# Mutations in a minibinder against UPF0102 protein DGT23_06025

Target, UPF0102 protein DGT23_06025 from Actinomycetota: MTKVGQALGQWGEDIAAKYLVEQGMVILDRNWRTPSGEIDIIARDVNAVIFCEVKTRRGTAFGDGRESVVGAKSRRLRMLATQWLALSGIRPRTVRFDVVCVLVGGGVAPEVSHVRDAF

Starting minibinder, 73 residues: MLKEALEAFRRELRELAEKYERIKAAGDEEEASDLKEIIDYARALISPPKGSSDEEAFRDVLTFLRLVLKALQ

In silico complex, binder last:
């Protein structure tokens, strides 16, 4: 990955975090890493803990960034979420897995799409 | 102010263009290609047809350009 690509990902995640806060959520953790993977953003929405994947794209093409996380990635994210919850000691009433897509280059401002319960 | 944001935007864009030339000259084609896309995106934003509704967008993109510059240091 280029240094420009890394900066784009960082900016996209910052935009996603701001968006989630604007929706009334509280950011609990970001870029939580283990040897088996990473969770981009972890947030609280009232009584739910939200595990959020952030996808950042350049250009005018749509569709790719709005696709749900499926299959093996979904299972890995659920495993990571279980680990985070165990370490944090938080016992939420519900757990949700969301995707936030950030499109750069489709207009003046980045466009944000939020898919709740993406899997 | 939008004028101040545009002045900062143009300044950072000029710095990115200078880094692009160095990266291209060094033969780093992948980085140069990625940077050119960001520069082209930013150049397209320089001439907004309207005022106050665009200021927040320019400030957000200005923050992004600064992140790119930092990553390329």
């Amino acid at each position: 990955m280029t240094k420009v690509g890394q900066a784009l990902g960082q900016w996209g995640e910052d935009i996603a975090a701001k968006y989630l806060v604007e929706q009334g959520m509280v950011i609990l953790d970001r870029n939580w890493r283990t040897p088996s993977g990473e969770i981009d953003i972890i947030a609280r929405d009232v009584n739910a803990v939200i595990f959020c994947e952030v996808k950042t794209r350049r250009g005018t093409a749509f569709g790719d960034g709005r696709e749900s996380v499926v299959g093996a990635k979904s299972r890995r994210l659920r495993m990571l979420a279980t680990q985070w919850l165990a370490l944090s000691g938080i016992r939420p009433r519900t757990v949700r897995f969301d995707v936030v897509c950030v499109l750069v280059g489709g207009g003046v401002a980045p466009e944000v799409s939020h898919v709740r319960d993406a899997f | 102010m939008l004028k101040e944001a545009l002045e900062a935007f143009r300044r950072e864009l000029r710095e990115l263009a200078e880094k692009y030339e160095r990266i291209k000259a060094a033969g780093d084609e992948e980085e140069a290609s990625d940077l050119k896309e960001i520069i082209d995106y930013a150049r397209a934003l320089i001439s907004p047809p309207k005022g106050s509704s665009d200021e927040e967008a320019f400030r957000d993109v200005l923050t992004f350009l600064r992140l790119v510059l930092k990553a390329l240091q």

The site comprises the target's N-terminal helical region (T2 to E22), the strand residues R58 and V104, and a glycine-rich loop (G105 to P110). The binder meets it with helices 2 and 4. All structures and outcomes here are predictions, and none rests on a binding measurement. Each mutant is compared with the parent sequence, meaning the best design up to that point.

## Y41F+F64V

Y41F+F64V scores far below the parent sequence. Binder Y41 lies against target V104 and G105 and hydrogen-bonds to the V108 backbone, while binder F64 covers target L8 and W11. The mutant has no reliable pose, and either the missing hydroxyl or the smaller side chain at 64 could be responsible.

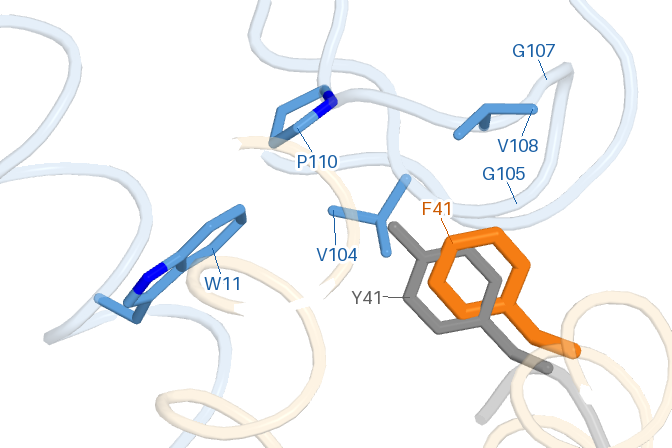
Y41F near target V104, G105 and V108, with the old side chain gray, the new one orange and target residues blue. Dashes in these pictures mark polar contacts in a single prediction; the text goes by what most predictions agree on, which may be fewer bonds.

## D34K+A71K

D34K+A71K ranks about level with the parent sequence and is not kept. Binder K34 still touches target T2 and V4, but loses the hydrogen bond to T2 and faces target R58 with a like charge instead of a salt bridge. Binder K71 adds target A7 to its K3 contact, which may offset those losses.

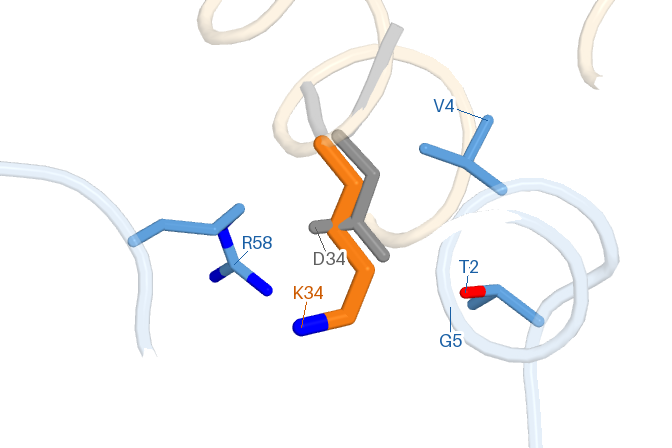
D34K beside target T2, V4 and R58.

## E37L

E37L is inferior by the score. Leucine cannot form the salt bridge that binder E37 makes with target R58. The mutant's placement is uncertain, but this single mutation suggests that the charge pair is useful.

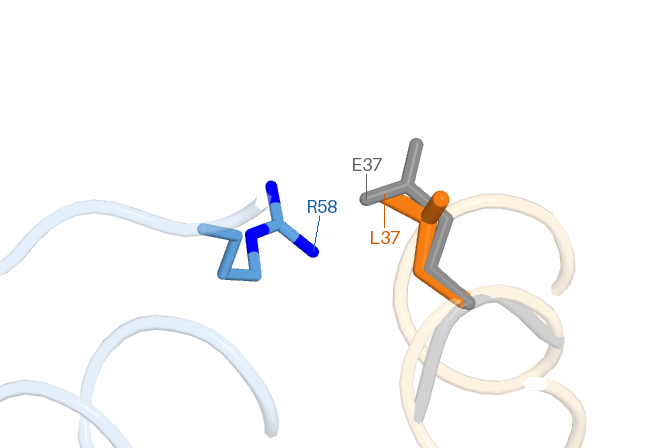
E37L near target R58, with the mutant laid onto the pose of the parent sequence.

## Y41L+E56Q

The Y41L+E56Q mutant ranks worse. It removes both the binder hydroxyl that reaches the target V108 backbone and the charge that pairs with target K18. No dependable complex is predicted, and the two effects cannot be separated.

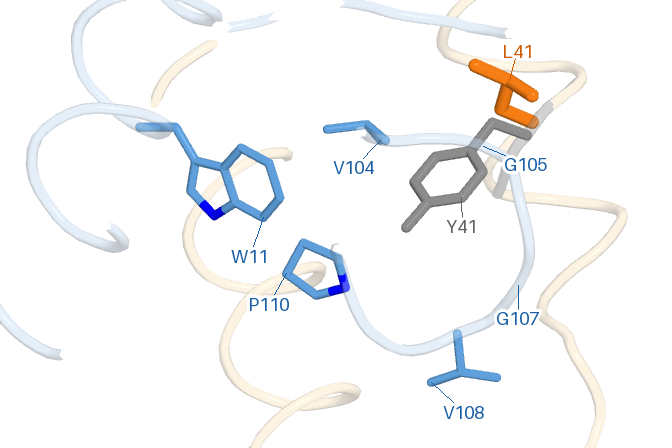
Y41L near target V104, G105 and V108.

## E31W

With E31W, the binder scores far below the parent sequence. Binder E31 rests on target T2 and K3 and hydrogen-bonds to the backbone of K3 and V4. A carboxylate suits the exposed amides at the start of a helix, and tryptophan probably cannot replace this cap, although its pose is unresolved.

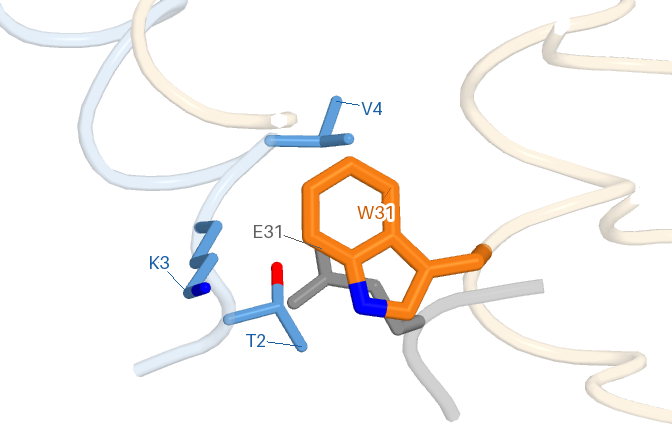
E31W beside target T2, K3 and V4.

## L67M

L67M is superior by the score and joins the parent sequence. Binder L67 touches target W11, whereas methionine reaches both W11 and Q10. The longer, unbranched side chain seems to follow the surface of the target helix more closely.

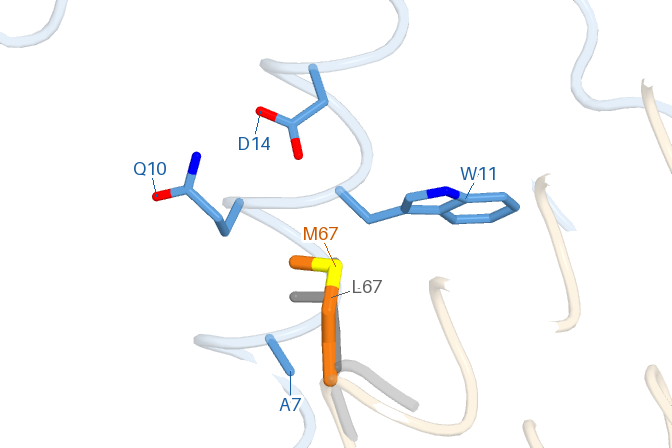
L67M against target A7, Q10, W11 and D14.

## D34E+I38N

D34E+I38N ranks far worse. In the parent sequence, binder D34 bonds to target T2 and R58, and binder I38 sits against target V4. The mutant cannot be placed reliably. A polar asparagine at a hydrophobic contact is a plausible cause, though the longer acid may also fit poorly.

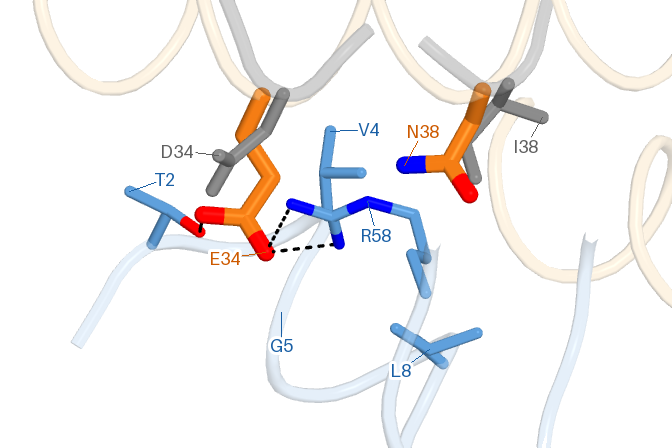
D34E+I38N near target T2, V4, L8 and R58.

## L45F

L45F scores far above the parent sequence and is carried forward. Binder L45 touches only target V108, while the phenyl ring spans G107 and V108. Binder Y41 and A44 also gain contact with target G107, and binder D60 with target I15. A flat ring probably suits the backbone that glycine leaves exposed.

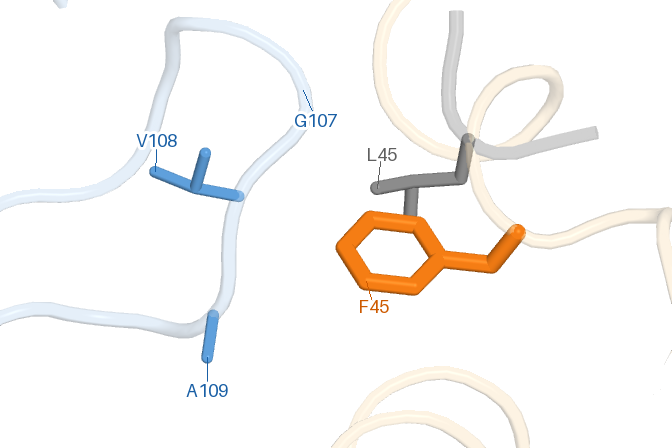
L45F against target G107, V108 and A109.

## Y41I

By the score, Y41I is far inferior. Isoleucine retains target V104 and G105 but loses G107 and the hydrogen bond to the V108 backbone. Other contacts go too, including the hydrogen bond from binder E31 to target T2. Tyrosine's reach and hydroxyl appear to help seat the whole of helix 2.

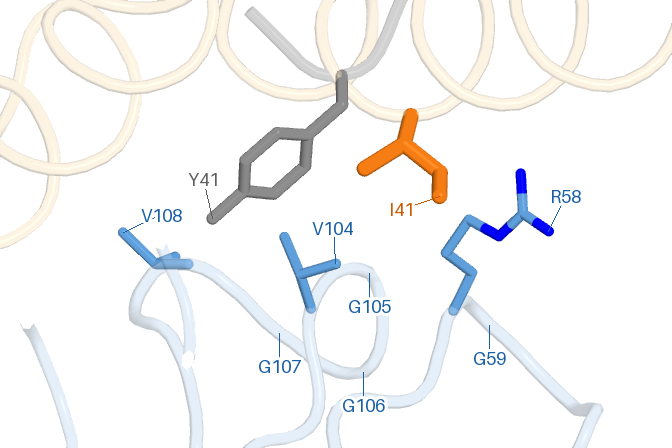
Y41I beside target R58 and V104 to V108.

## F45Y+V68I

The pair F45Y+V68I ranks far worse. Binder Y45 gains hydrogen bonds to the backbone of target V108 and A109, but binder positions 41, 44 and 45 all lose target G107. Position 68 only grazes target V4 and A7 with either side chain. Accommodating the hydroxyl may cost more in loop packing than the new bonds return.

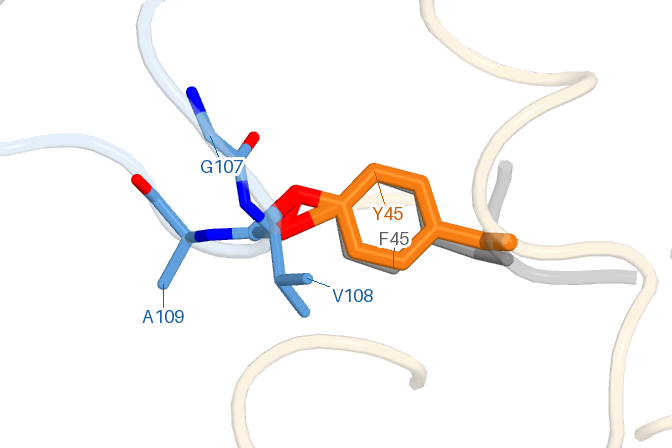
F45Y next to target G107, V108 and A109.

## Y41L+F45V

Y41L+F45V scores far below the parent sequence. Binder L41 gives up the tyrosine's contacts and hydrogen bond and touches target R58 instead, while binder V45 still meets target G107 and V108. Together with Y41I, this points toward position 41, although the loss of either ring may contribute.

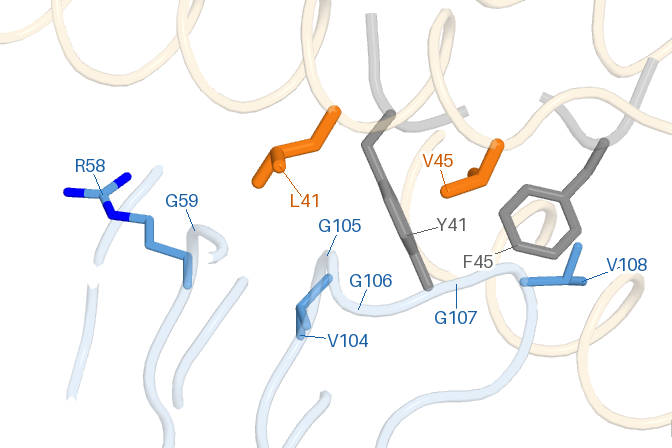
Y41L+F45V near target R58 and V104 to V108.

## P48N+F64L

P48N+F64L ranks better, and the mutant becomes the parent sequence. Binder P48, in a loop, has no lasting contact with the target, but asparagine hydrogen-bonds to the target G107 backbone. Binder L64 keeps target L8 and W11. Among other shifts, binder F45 gains target A109, and binder I38 moves from target V4 to L8. The new bond may help, but neither mutation is tested alone.

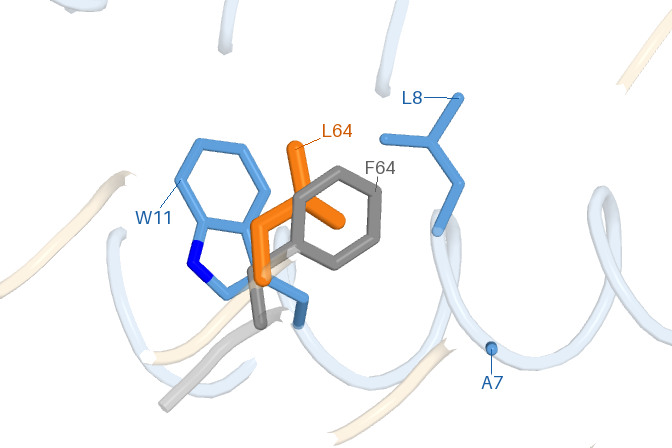
F64L against target A7, L8 and W11.

## A44S+L64E

A44S+L64E is far inferior by the score. Binder A44 only brushes target G107, whereas binder L64 lies on target L8 and W11. Burying a charge against these hydrophobic residues is the likelier problem, though the mutant yields no trustworthy pose to support this.

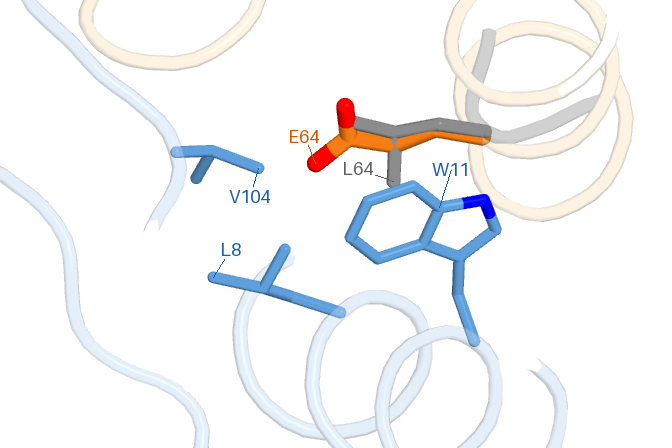
L64E near target L8, W11 and V104, with the mutant laid onto the pose of the parent sequence.

## L62Y+V68I

L62Y+V68I leaves the ranking essentially unchanged and is not retained. Binder position 62 has no steady target contact in either form, and I68 touches target V4 as valine does. This tolerance suggests that F45Y drives the earlier decline of F45Y+V68I, although the parent sequence differs.

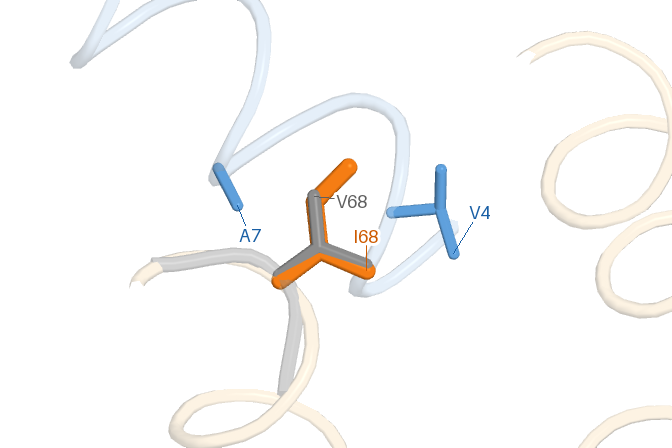
V68I beside target V4 and A7.

## D34W+Y41V

D34W+Y41V scores below the parent sequence. Binder W34 spreads over target T2, V4, G5 and L8 but gives up the polar bonds to T2 and R58. Binder V41 keeps target V104 and G105 while losing G107 and the V108 hydrogen bond. The wider packing apparently fails to cover these losses.

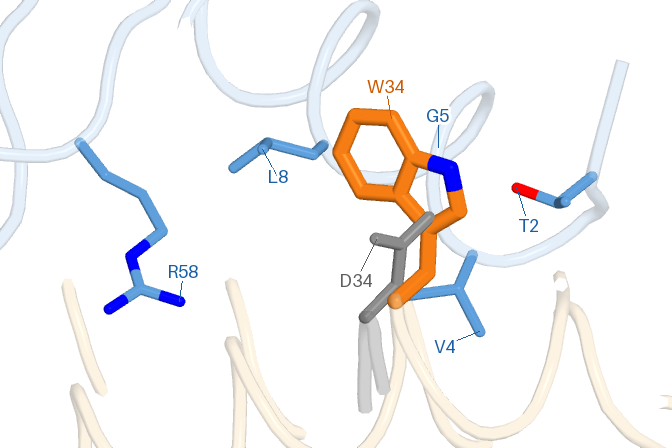
D34W among target T2, V4, G5, L8 and R58.

## E30R+A57I

E30R+A57I scores about the same as the parent sequence, which stays in place. Arginine loosens the contact of binder position 30 with target T2, and binder I57 meets target A109 as alanine does. Both positions seem to allow some variation.

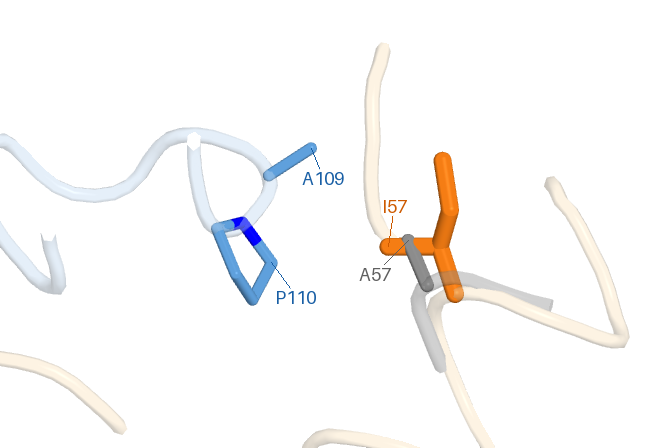
A57I next to target A109 and P110.

## E56K+L72I

E56K+L72I ranks neither better nor worse and is not adopted. Binder K56 loses the salt bridge to target K18 but also ends a like-charge approach to target E22, so the effects may cancel. Binder I72 makes fainter contact with target K3 and V4 than leucine does, at no evident cost.

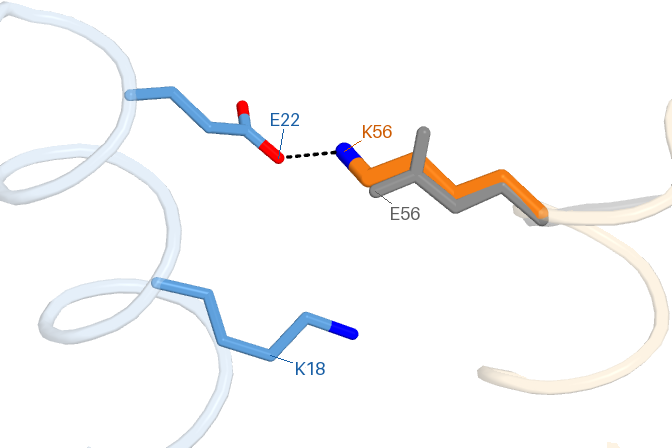
E56K near target K18 and E22.

## M67K

M67K is on a par with the parent sequence by the score, and methionine stays. Lysine keeps target W11 and trades packing against Q10 for a salt bridge with D14. Like methionine, it offers a long, flexible chain that can presumably lie along the indole ring.

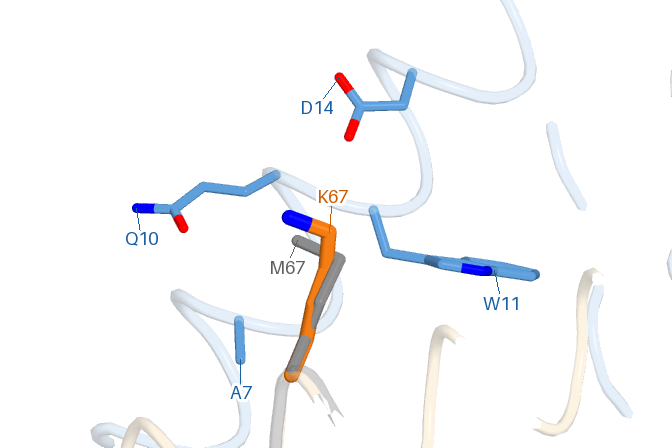
M67K beside target Q10, W11 and D14.

## The best design and what the target favors

The best design is L45F+P48N+F64L+L67M, which ranks far better than the start and has a confidently predicted interface.

Final sequence: MLKEALEAFRRELRELAEKYERIKAAGDEEEASDLKEIIDYARAFISNPKGSSDEEAFRDVLTLLRMVLKALQ

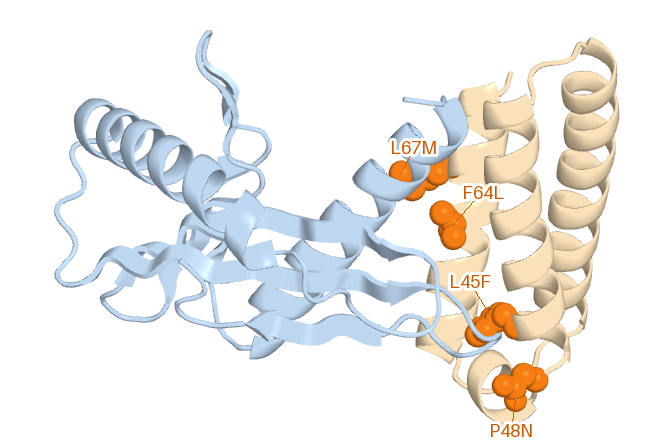
The final complex, with the target pale blue, the binder pale orange and side chains that differ from the start as orange spheres.

At the target's glycine-rich loop, the predictions favor two aromatic binder residues: tyrosine at 41, bonding to the target V108 backbone, and phenylalanine at 45. Every mutant that replaces Y41 ranks worse, and an added hydroxyl at 45 appears unfavorable. Asparagine at binder 48 offers another backbone hydrogen bond, though its benefit is seen only together with F64L.

Along the target helix, the predictions favor leucine or phenylalanine at binder 64, against target L8 and W11, and a long, flexible methionine or lysine at 67. Glutamate is preferred at binder 31, which caps that helix, and at 37, which pairs with target R58. Hydrophobic replacements for these two acids are best avoided, as are, on the evidence of double mutants, polar or charged residues at 38 and 64. Binder positions 30, 56, 57, 62, 68 and 72 appear more tolerant of the mutations tried.